Point mutations in a minibinder against a CHC2-type zinc finger protein

The target is a zinc finger CHC2-type domain-containing protein from Ktedonobacterales.

Target sequence: MTPEPLAFPRAARSTTTGLIAWVNEELDLRDVVEKTRPETALRDAGKGCIGWCPWHDDTSAQSDGTPGTPSLYVVRDKLHGWSWRCLSTNCGANSGPMHHAFDWLLWHCAGQLPQAMALANEWKGQRDE

Starting binder sequence: MTKEEVIEAYKELIDFMEALEDFIEKRLKKEKSEELEDLLDVVRYYKGRFEKVLRQLERRYDEEKIEVYYEYYEYMKRFFEEEFEELVKELR

Modelled complex:
């Protein structure tokens, strides 16, 4: 059986479309998180999702064997759209305003902007096909 | 850090972002570049986020958040200085 050839995005991308706006407004942040960081193990928690933060050690058992507490929060609301934050005040991902999907890509790429932009462009190219 | 110091830090950061935005826009008028358009999109996005923080700091005093917002300022200032290093050098 010959595998289906991978569909590569065409090289051209729209120069008139805001890439970050597209990422933040058109992607389901839950899918973004699950595709990039499945170790978060997101689960529904009413109006949002909760999971393990990938940027600090959320998952280690406490010294008494008690499991750690998930602190990654992903939510959608009417005013801000999809947003996320780590609820641990000792984690850098707690700092600043609630984050959006593009911020997730940037954090996922360890602050490497070219990699985050390349990933966003790759996904936009696949979606537009 | 005092509230006033953090407010001044964000004003400085926003001024820096405006300088980057202006520089990139001028370059785009001379020559089309998908890379520069992407960078402009990033600059505009984060400038808006910094402006939102500034408004929150000016309207509300929340001593618990002062350190959180200063940490974000330091992270984002360093991020832009490093990732836009070549453009920053050209601003001179």
């Amino acid at each position: 059986m010959t595998p289906e050839p991978l569909a590569f995005p065409r090289a051209a991308r729209s120069t008139t479309t805001g890439l970050i706006a597209w990422v933040n407004e058109e992607l389901d942040l839950r899918d973004v998180v699950e595709k990039t960081r499945p170790e978060t193990a997101l689960r529904d928690a009413g109006k949002g999702c909760i999971g393990w933060c990938p940027w600090h050690d959320d998952t280690s058992a406490q010294s008494d064997g008690t499991p750690g507490t998930p602190s990654l929060y992903v939510v959608r609301d009417k005013l801000h759209g999809w947003s996320w934050r780590c609820l641990s005040t000792n984690c850098g991902a707690n700092s600043g305003p609630m984050h959006h999907a593009f911020d997730w890509l940037l954090w996922h790429c360890a602050g490497q902007l070219p990699q985050a932009m390349a990933l966003a462009n790759e996904w936009k190219g696949q979606r537009d096909e | 850090m005092t509230k006033e110091e953090v407010i001044e830090a964000y004003k400085e950061l926003i001024d820096f972002m405006e300088a980057l935005e202006d520089f990139i826009e001028k370059r785009l008028k001379k020559e089309k570049s998908e890379e520069l358009e992407d960078l402009l999109d990033v600059v505009r996005y984060y400038k808006g986020r910094f402006e939102k923080v500034l408004r929150q700091l000016e309207r509300r005093y929340d001593e618990e958040k002062i350190e959180v917002y200063y940490e974000y300022y330091e992270y984002m200032k360093r991020f832009f200085e490093e990732e836009f290093e070549e453009l920053v050098k050209e601003l001179r």

All structures and effects on binding described here are predicted by computation, and none has been measured.

1. The starting binder is the first template, the best design so far on which a mutation is made. Its Tyr72, in helix 3, lies against the target loop at Ser95, Gly96 and Pro97 and is mutated to Met. The variant is predicted to be by far the weaker binder. It cannot be placed reliably on the target, which suggests that a flexible chain is a poor substitute for a broad ring against this loop.

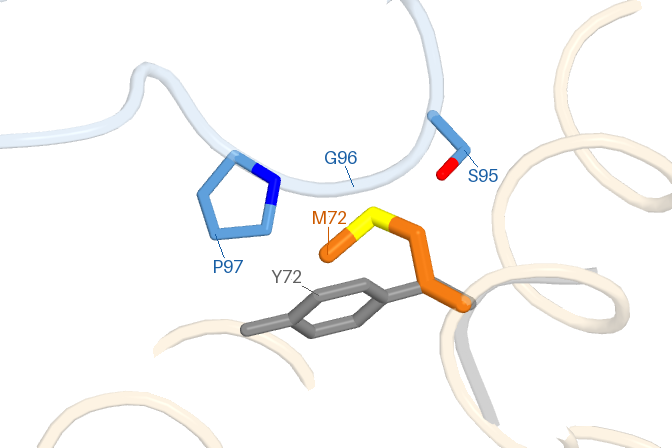
Tyr72 to Met, overlaid on the template's pose, with the old side chain in gray, the new one in orange and target Ser95, Gly96 and Pro97 in blue. These views use one predicted model apiece and draw its polar contacts as dashes; only those that persist from model to model count as bonds in the text.

2. Glu86 to Ser alters a helix 3 residue that has no lasting contact with the target. The computed effect on binding is about neutral, and the template is kept. Ser86 likewise finds no partner. Binder Asp38 loses its salt bridge to target Arg13, so that ion pair appears to be dispensable.

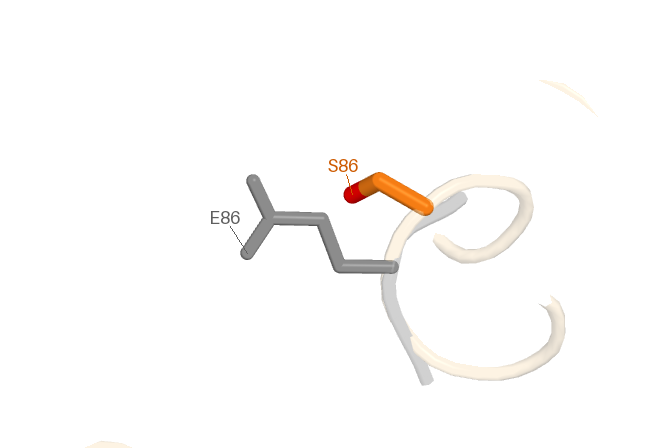
Glu86 to Ser, with no target residue near enough to be drawn.

3. Tyr75 to Phe removes the hydroxyl from a helix 3 ring that only grazes target Gly111. This binder is predicted to be comparable to the template, which stays. Phe75 makes no persistent contact, and the salt bridge from binder Asp38 to target Arg13 again disappears. The hydroxyl probably contributes little in this pose.

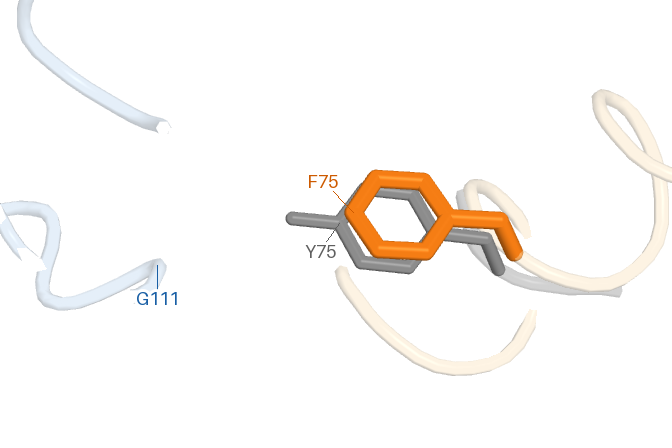
Tyr75 to Phe, shown with target Gly111.

4. Glu34 to Lys reverses the charge of a helix 2 residue that meets target Arg13 through packing, a salt bridge and a backbone hydrogen bond. Relative to the template, the mutation weakens the modelled association. The binder shifts, Lys34 and Asp38 both hydrogen-bond to target Asn121, and Asp38 loses its salt bridge to target Arg13. Repulsion between lysine and arginine may displace this end of the helix.

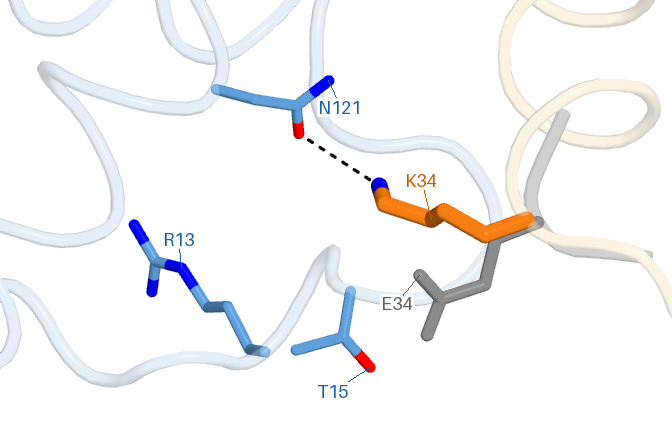
Glu34 to Lys, shown with target Arg13, Thr15 and Asn121.

5. Binder Arg49, in helix 2, rests on target Pro97 and hydrogen-bonds to His100 and the backbone of Met98. Once Arg49 to Phe is introduced, the design is predicted to become a far weaker binder. No dependable pose emerges. A phenyl ring offers bulk but cannot donate these hydrogen bonds, and their loss is the likely cause.

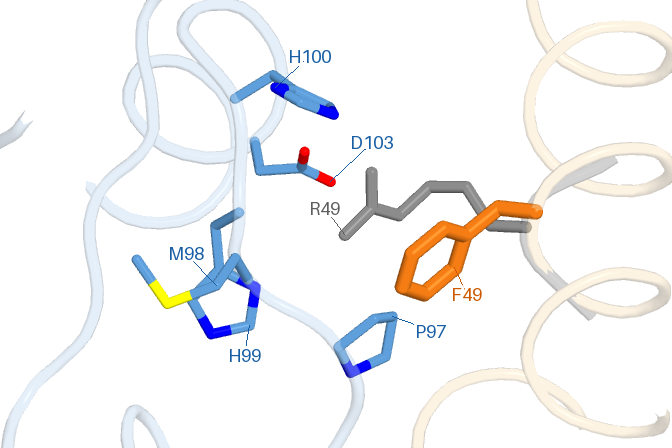
Arg49 to Phe, overlaid on the template's pose, with target Pro97, Met98, His99, His100 and Asp103.

6. Binder Asp41, in helix 2, touches target Ile20 and hydrogen-bonds to the backbone of Leu19 and Ile20. The Asp41 to Asn variant is predicted to be weaker than the template. It adopts a different pose, in which Asn41 merely brushes target Gly96. Target Leu19 and Ile20 begin a helix, where free backbone NH groups typically welcome a negative charge, so a neutral amide may be a poorer anchor.

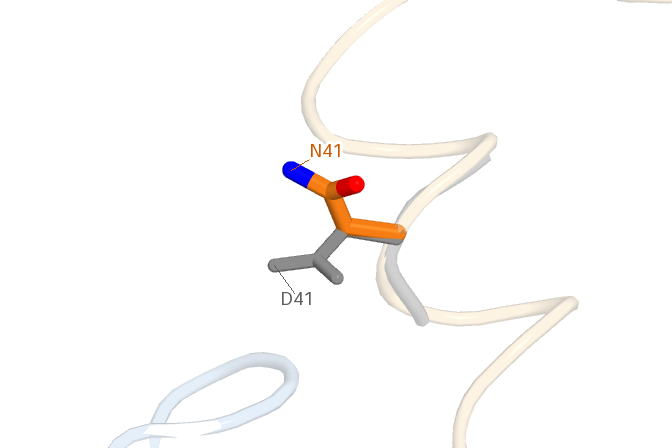
Asp41 to Asn, with the template overlaid on the new pose and no target residue near enough to be drawn.

7. Tyr69 to Asp replaces a helix 3 ring that lies against target Gly96. The computed effect is unfavorable for binding. Asp69 hardly reaches that glycine, and binder Phe79 loses its contact with target Leu113. Glycine leaves the backbone open to a flat ring, and a short, charged side chain presumably covers that surface less well.

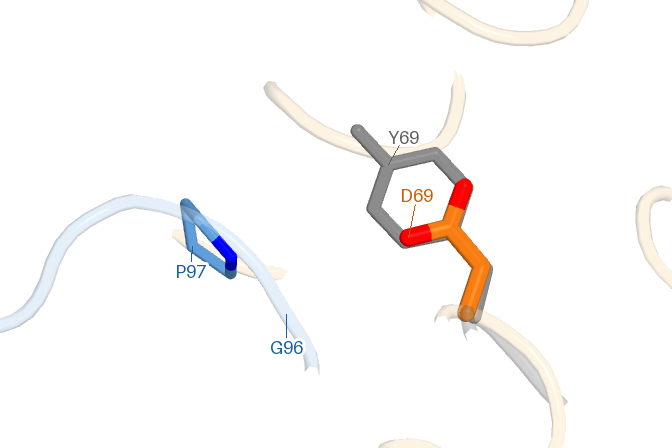
Tyr69 to Asp, shown with target Gly96 and Pro97.

8. Tyr46 to Lys changes a helix 2 residue that hydrogen-bonds to target Asp103 and leans on Leu106. This binder is predicted to be much weaker than the template, and its position on the target is unresolved. Although lysine could in principle pair with the aspartate, its charge apparently cannot make up for the lost ring and hydroxyl.

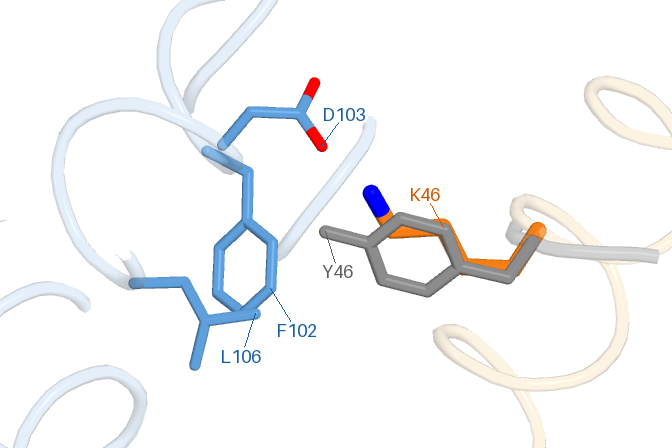
Tyr46 to Lys, overlaid on the template's pose, with target Phe102, Asp103 and Leu106.

9. Tyr46 to Thr puts a small hydroxyl-bearing residue in place of the same tyrosine, the partner of target Asp103 and Leu106. Relative to the template, the mutation greatly weakens the predicted association. Again there is no reliable pose. Threonine is probably too short to span the gap, and together with the lysine result this suggests that the site needs a large ring, a far-reaching hydroxyl, or both.

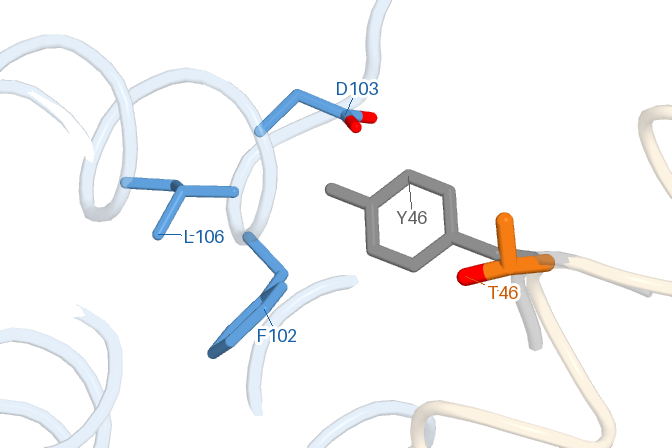
Tyr46 to Thr, overlaid on the template's pose, with target Phe102, Asp103 and Leu106.

10. Binder Val68, in helix 3, sits against target Ser95. With Val68 to Ser, the design is predicted to become a tighter binder, and it is the new template. Ser68 hydrogen-bonds to the backbone of target Gly96 through both its side chain and its own backbone, while binder Val42 gains contact with target Phe102. The smaller, polar residue plausibly lets the loop approach closely enough for these bonds to form.

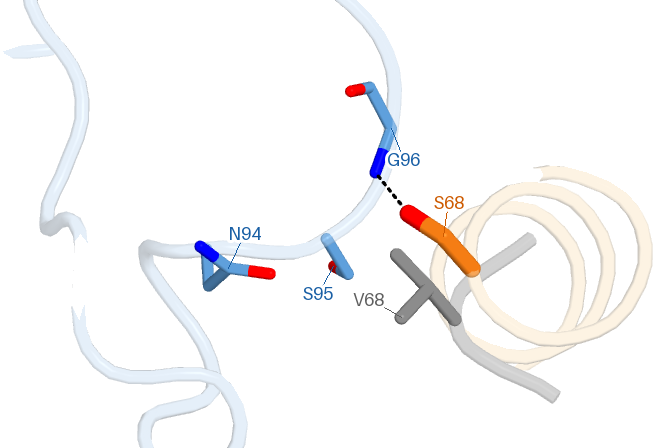
Val68 to Ser, shown with target Asn94, Ser95 and Gly96.

11. The Asp41 to Asn variant is now built from the Ser68 template, in which Asp41 hydrogen-bonds to the backbone of target Leu19. It is predicted to be the weaker binder. The pose shifts, and Asn41 only skims target Ser14, Thr16 and Ile20. Binder Tyr45 trades target His100 for Phe102, while binder Val42 and Tyr46 lose their packing with target Met117 and Phe102, respectively. A loss on both templates supports the inference that the negative charge matters here.

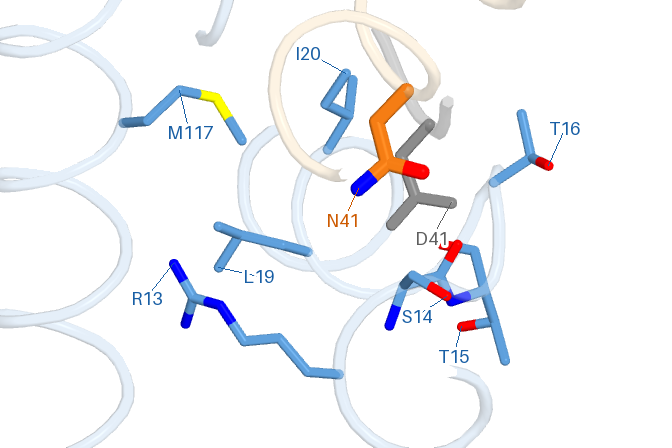
Asp41 to Asn, shown with target residues including Ser14, Thr16, Leu19 and Ile20.

12. Glu71 to His alters a helix 3 residue in marginal contact with target Ser95. The predicted effect on binding is roughly neutral, and the mutation is not carried forward. His71 touches the serine just as lightly, so neither side chain seems to contribute much in this pose.

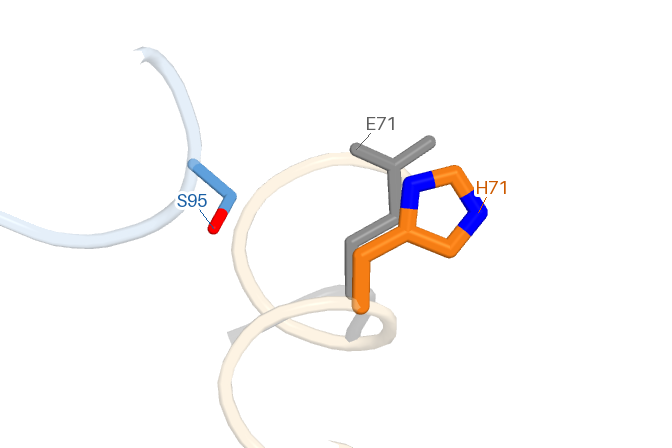
Glu71 to His, shown with target Ser95.

13. Tyr45 to Phe takes the hydroxyl from a helix 2 residue that lies against target Ile20, His100 and Asp103 and hydrogen-bonds to that aspartate. This binder is computed to be weaker than the template. In a shifted pose, Phe45 keeps only Ile20. Binder Arg49 exchanges its hydrogen bond to target His100 for a salt bridge with Asp103. Binder Glu71 and Tyr75 gain packing, but Asp38 and Phe84 lose theirs. The hydroxyl probably helps to position the binder, and the new contacts do not appear to compensate.

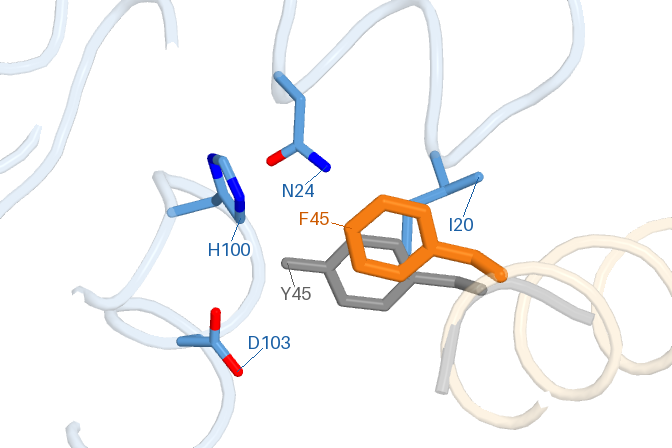
Tyr45 to Phe, shown with target Ile20, Asn24, His100 and Asp103.

14. Asp38 to Gln lengthens and neutralizes a helix 2 side chain that rests on target Met117. Relative to the template, the mutation strengthens the modelled association, and it is carried forward with Ser68. Gln38 keeps the methionine contact and adds a hydrogen bond to target Asn121, although binder Val42 parts from target Phe102. The longer amide likely reaches the asparagine more easily and avoids holding a charge against a nonpolar side chain.

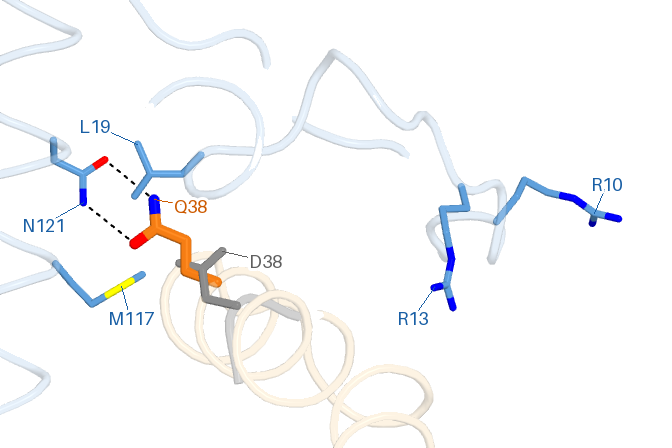
Asp38 to Gln, shown with target Arg10, Arg13, Leu19, Met117 and Asn121.

15. In this template, binder Asp41 has only glancing contact with target Gly18, Leu19 and Ile20. Once Asp41 to Glu is introduced, the binder is predicted to be neither appreciably tighter nor weaker, and Asp41 stays. Glu41 packs against those same residues and hydrogen-bonds to the backbone of Leu19 and Ile20. Its tolerance fits a preference for a carboxylate, though the contacts do not explain why the closer fit brings no gain.

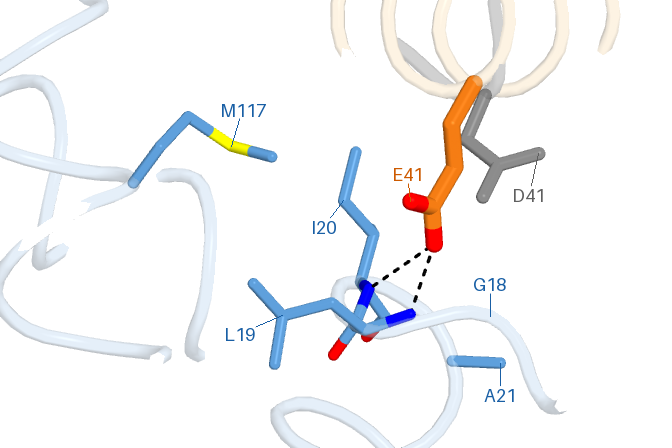
Asp41 to Glu, shown with target Gly18, Leu19, Ile20, Ala21 and Met117.

16. The Ser68 to Thr variant adds a methyl group to the binder residue that hydrogen-bonds with the backbone of target Gly96. It is predicted to bind more weakly than the template, so Ser68 remains. Thr68 loses the hydrogen bonds and only brushes target Asn94, Ser95 and Gly96. Threonine branches at the beta carbon, as the original valine does, which suggests that a hydroxyl helps here only when no branch crowds the loop.

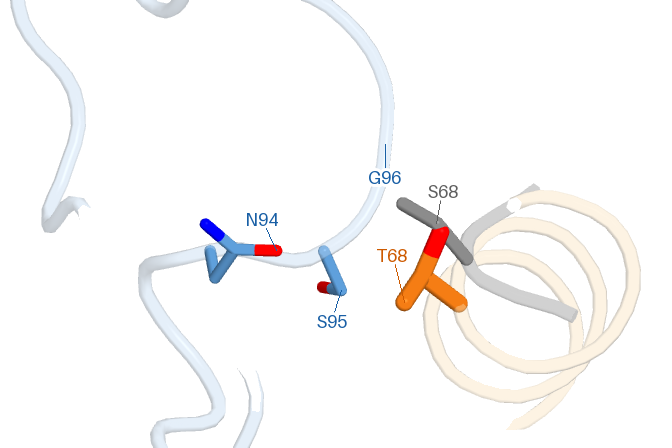
Ser68 to Thr, shown with target Asn94, Ser95 and Gly96.

17. Phe79 to Val shrinks a hydrophobic helix 3 residue that contacts target Leu106 and Leu113. The computed effect is favorable for binding, and the variant becomes the template. The pose shifts, placing Val79 against target Leu106 and Gly111. Binder Leu39 takes over from Gln38 against target Met117, binder Tyr45 leaves target Asp103 to hydrogen-bond with Asn24, and binder Arg49 forms a salt bridge with Asp103. The smaller side chain may allow both helices to settle better, so the benefit need not be local.

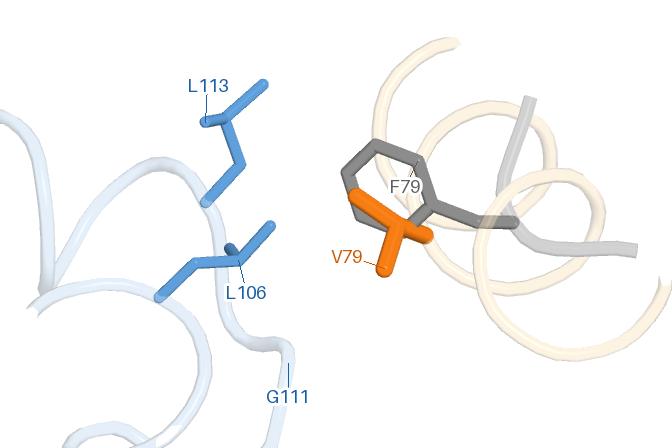
Phe79 to Val, shown with target Leu106, Gly111 and Leu113.

The best design overall carries Val68 to Ser, Asp38 to Gln and Phe79 to Val. It is predicted to bind far better than the starting binder, and its interface is modelled with confidence.

Final binder sequence: MTKEEVIEAYKELIDFMEALEDFIEKRLKKEKSEELEQLLDVVRYYKGRFEKVLRQLERRYDEEKIESYYEYYEYMKRVFEEEFEELVKELR

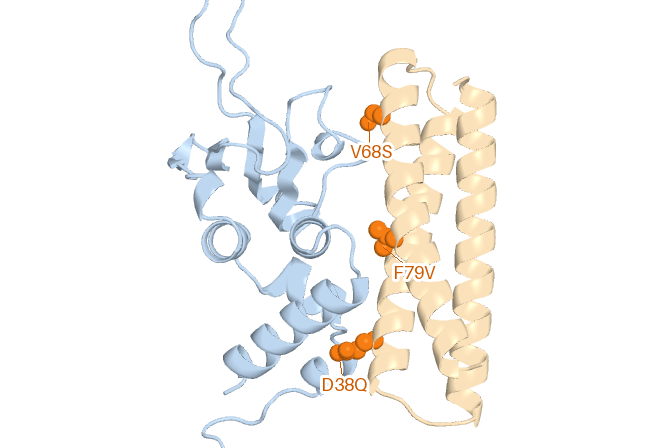
The final complex, with the target in pale blue, the binder in pale orange and the mutated side chains Gln38, Ser68 and Val79 as orange spheres.

The predictions favor a binder whose helix 2 combines hydrophobic packing with well-placed polar groups. In the final model, binder Val42 covers target Ile20, Leu113 and Met117. Tyrosines are preferred at binder positions 45 and 46, where they pack against the target and hydrogen-bond to its Asn24 and Asp103, respectively. Arginine at 49 reaches target Asp103 and the Met98 backbone, and glutamine at 38 reaches target Asn121. Position 41 favors an acid, either Asp or Glu, and position 34 favors Glu over Lys, although neither is a prominent contact in the final pose.

On helix 3, the predictions favor a small, unbranched serine at 68 and tyrosines at 69 and 72 against the target loop from Ser95 to Pro97. A compact hydrophobic residue suits position 79, beside target Leu106. Binder Met76, Phe80 and Glu83 extend the packing over target Leu106 and Leu113, but, like Val42, they are untested. Positions 71, 75 and 86 tolerate the mutations tried on earlier templates.

The largest predicted losses come from replacing binder Tyr46, Arg49 or Tyr72. The models also argue against removing the hydroxyl at 45, neutralizing 41, placing a positive charge at 34, shortening 69 to an acid, or using a beta-branched residue at 68.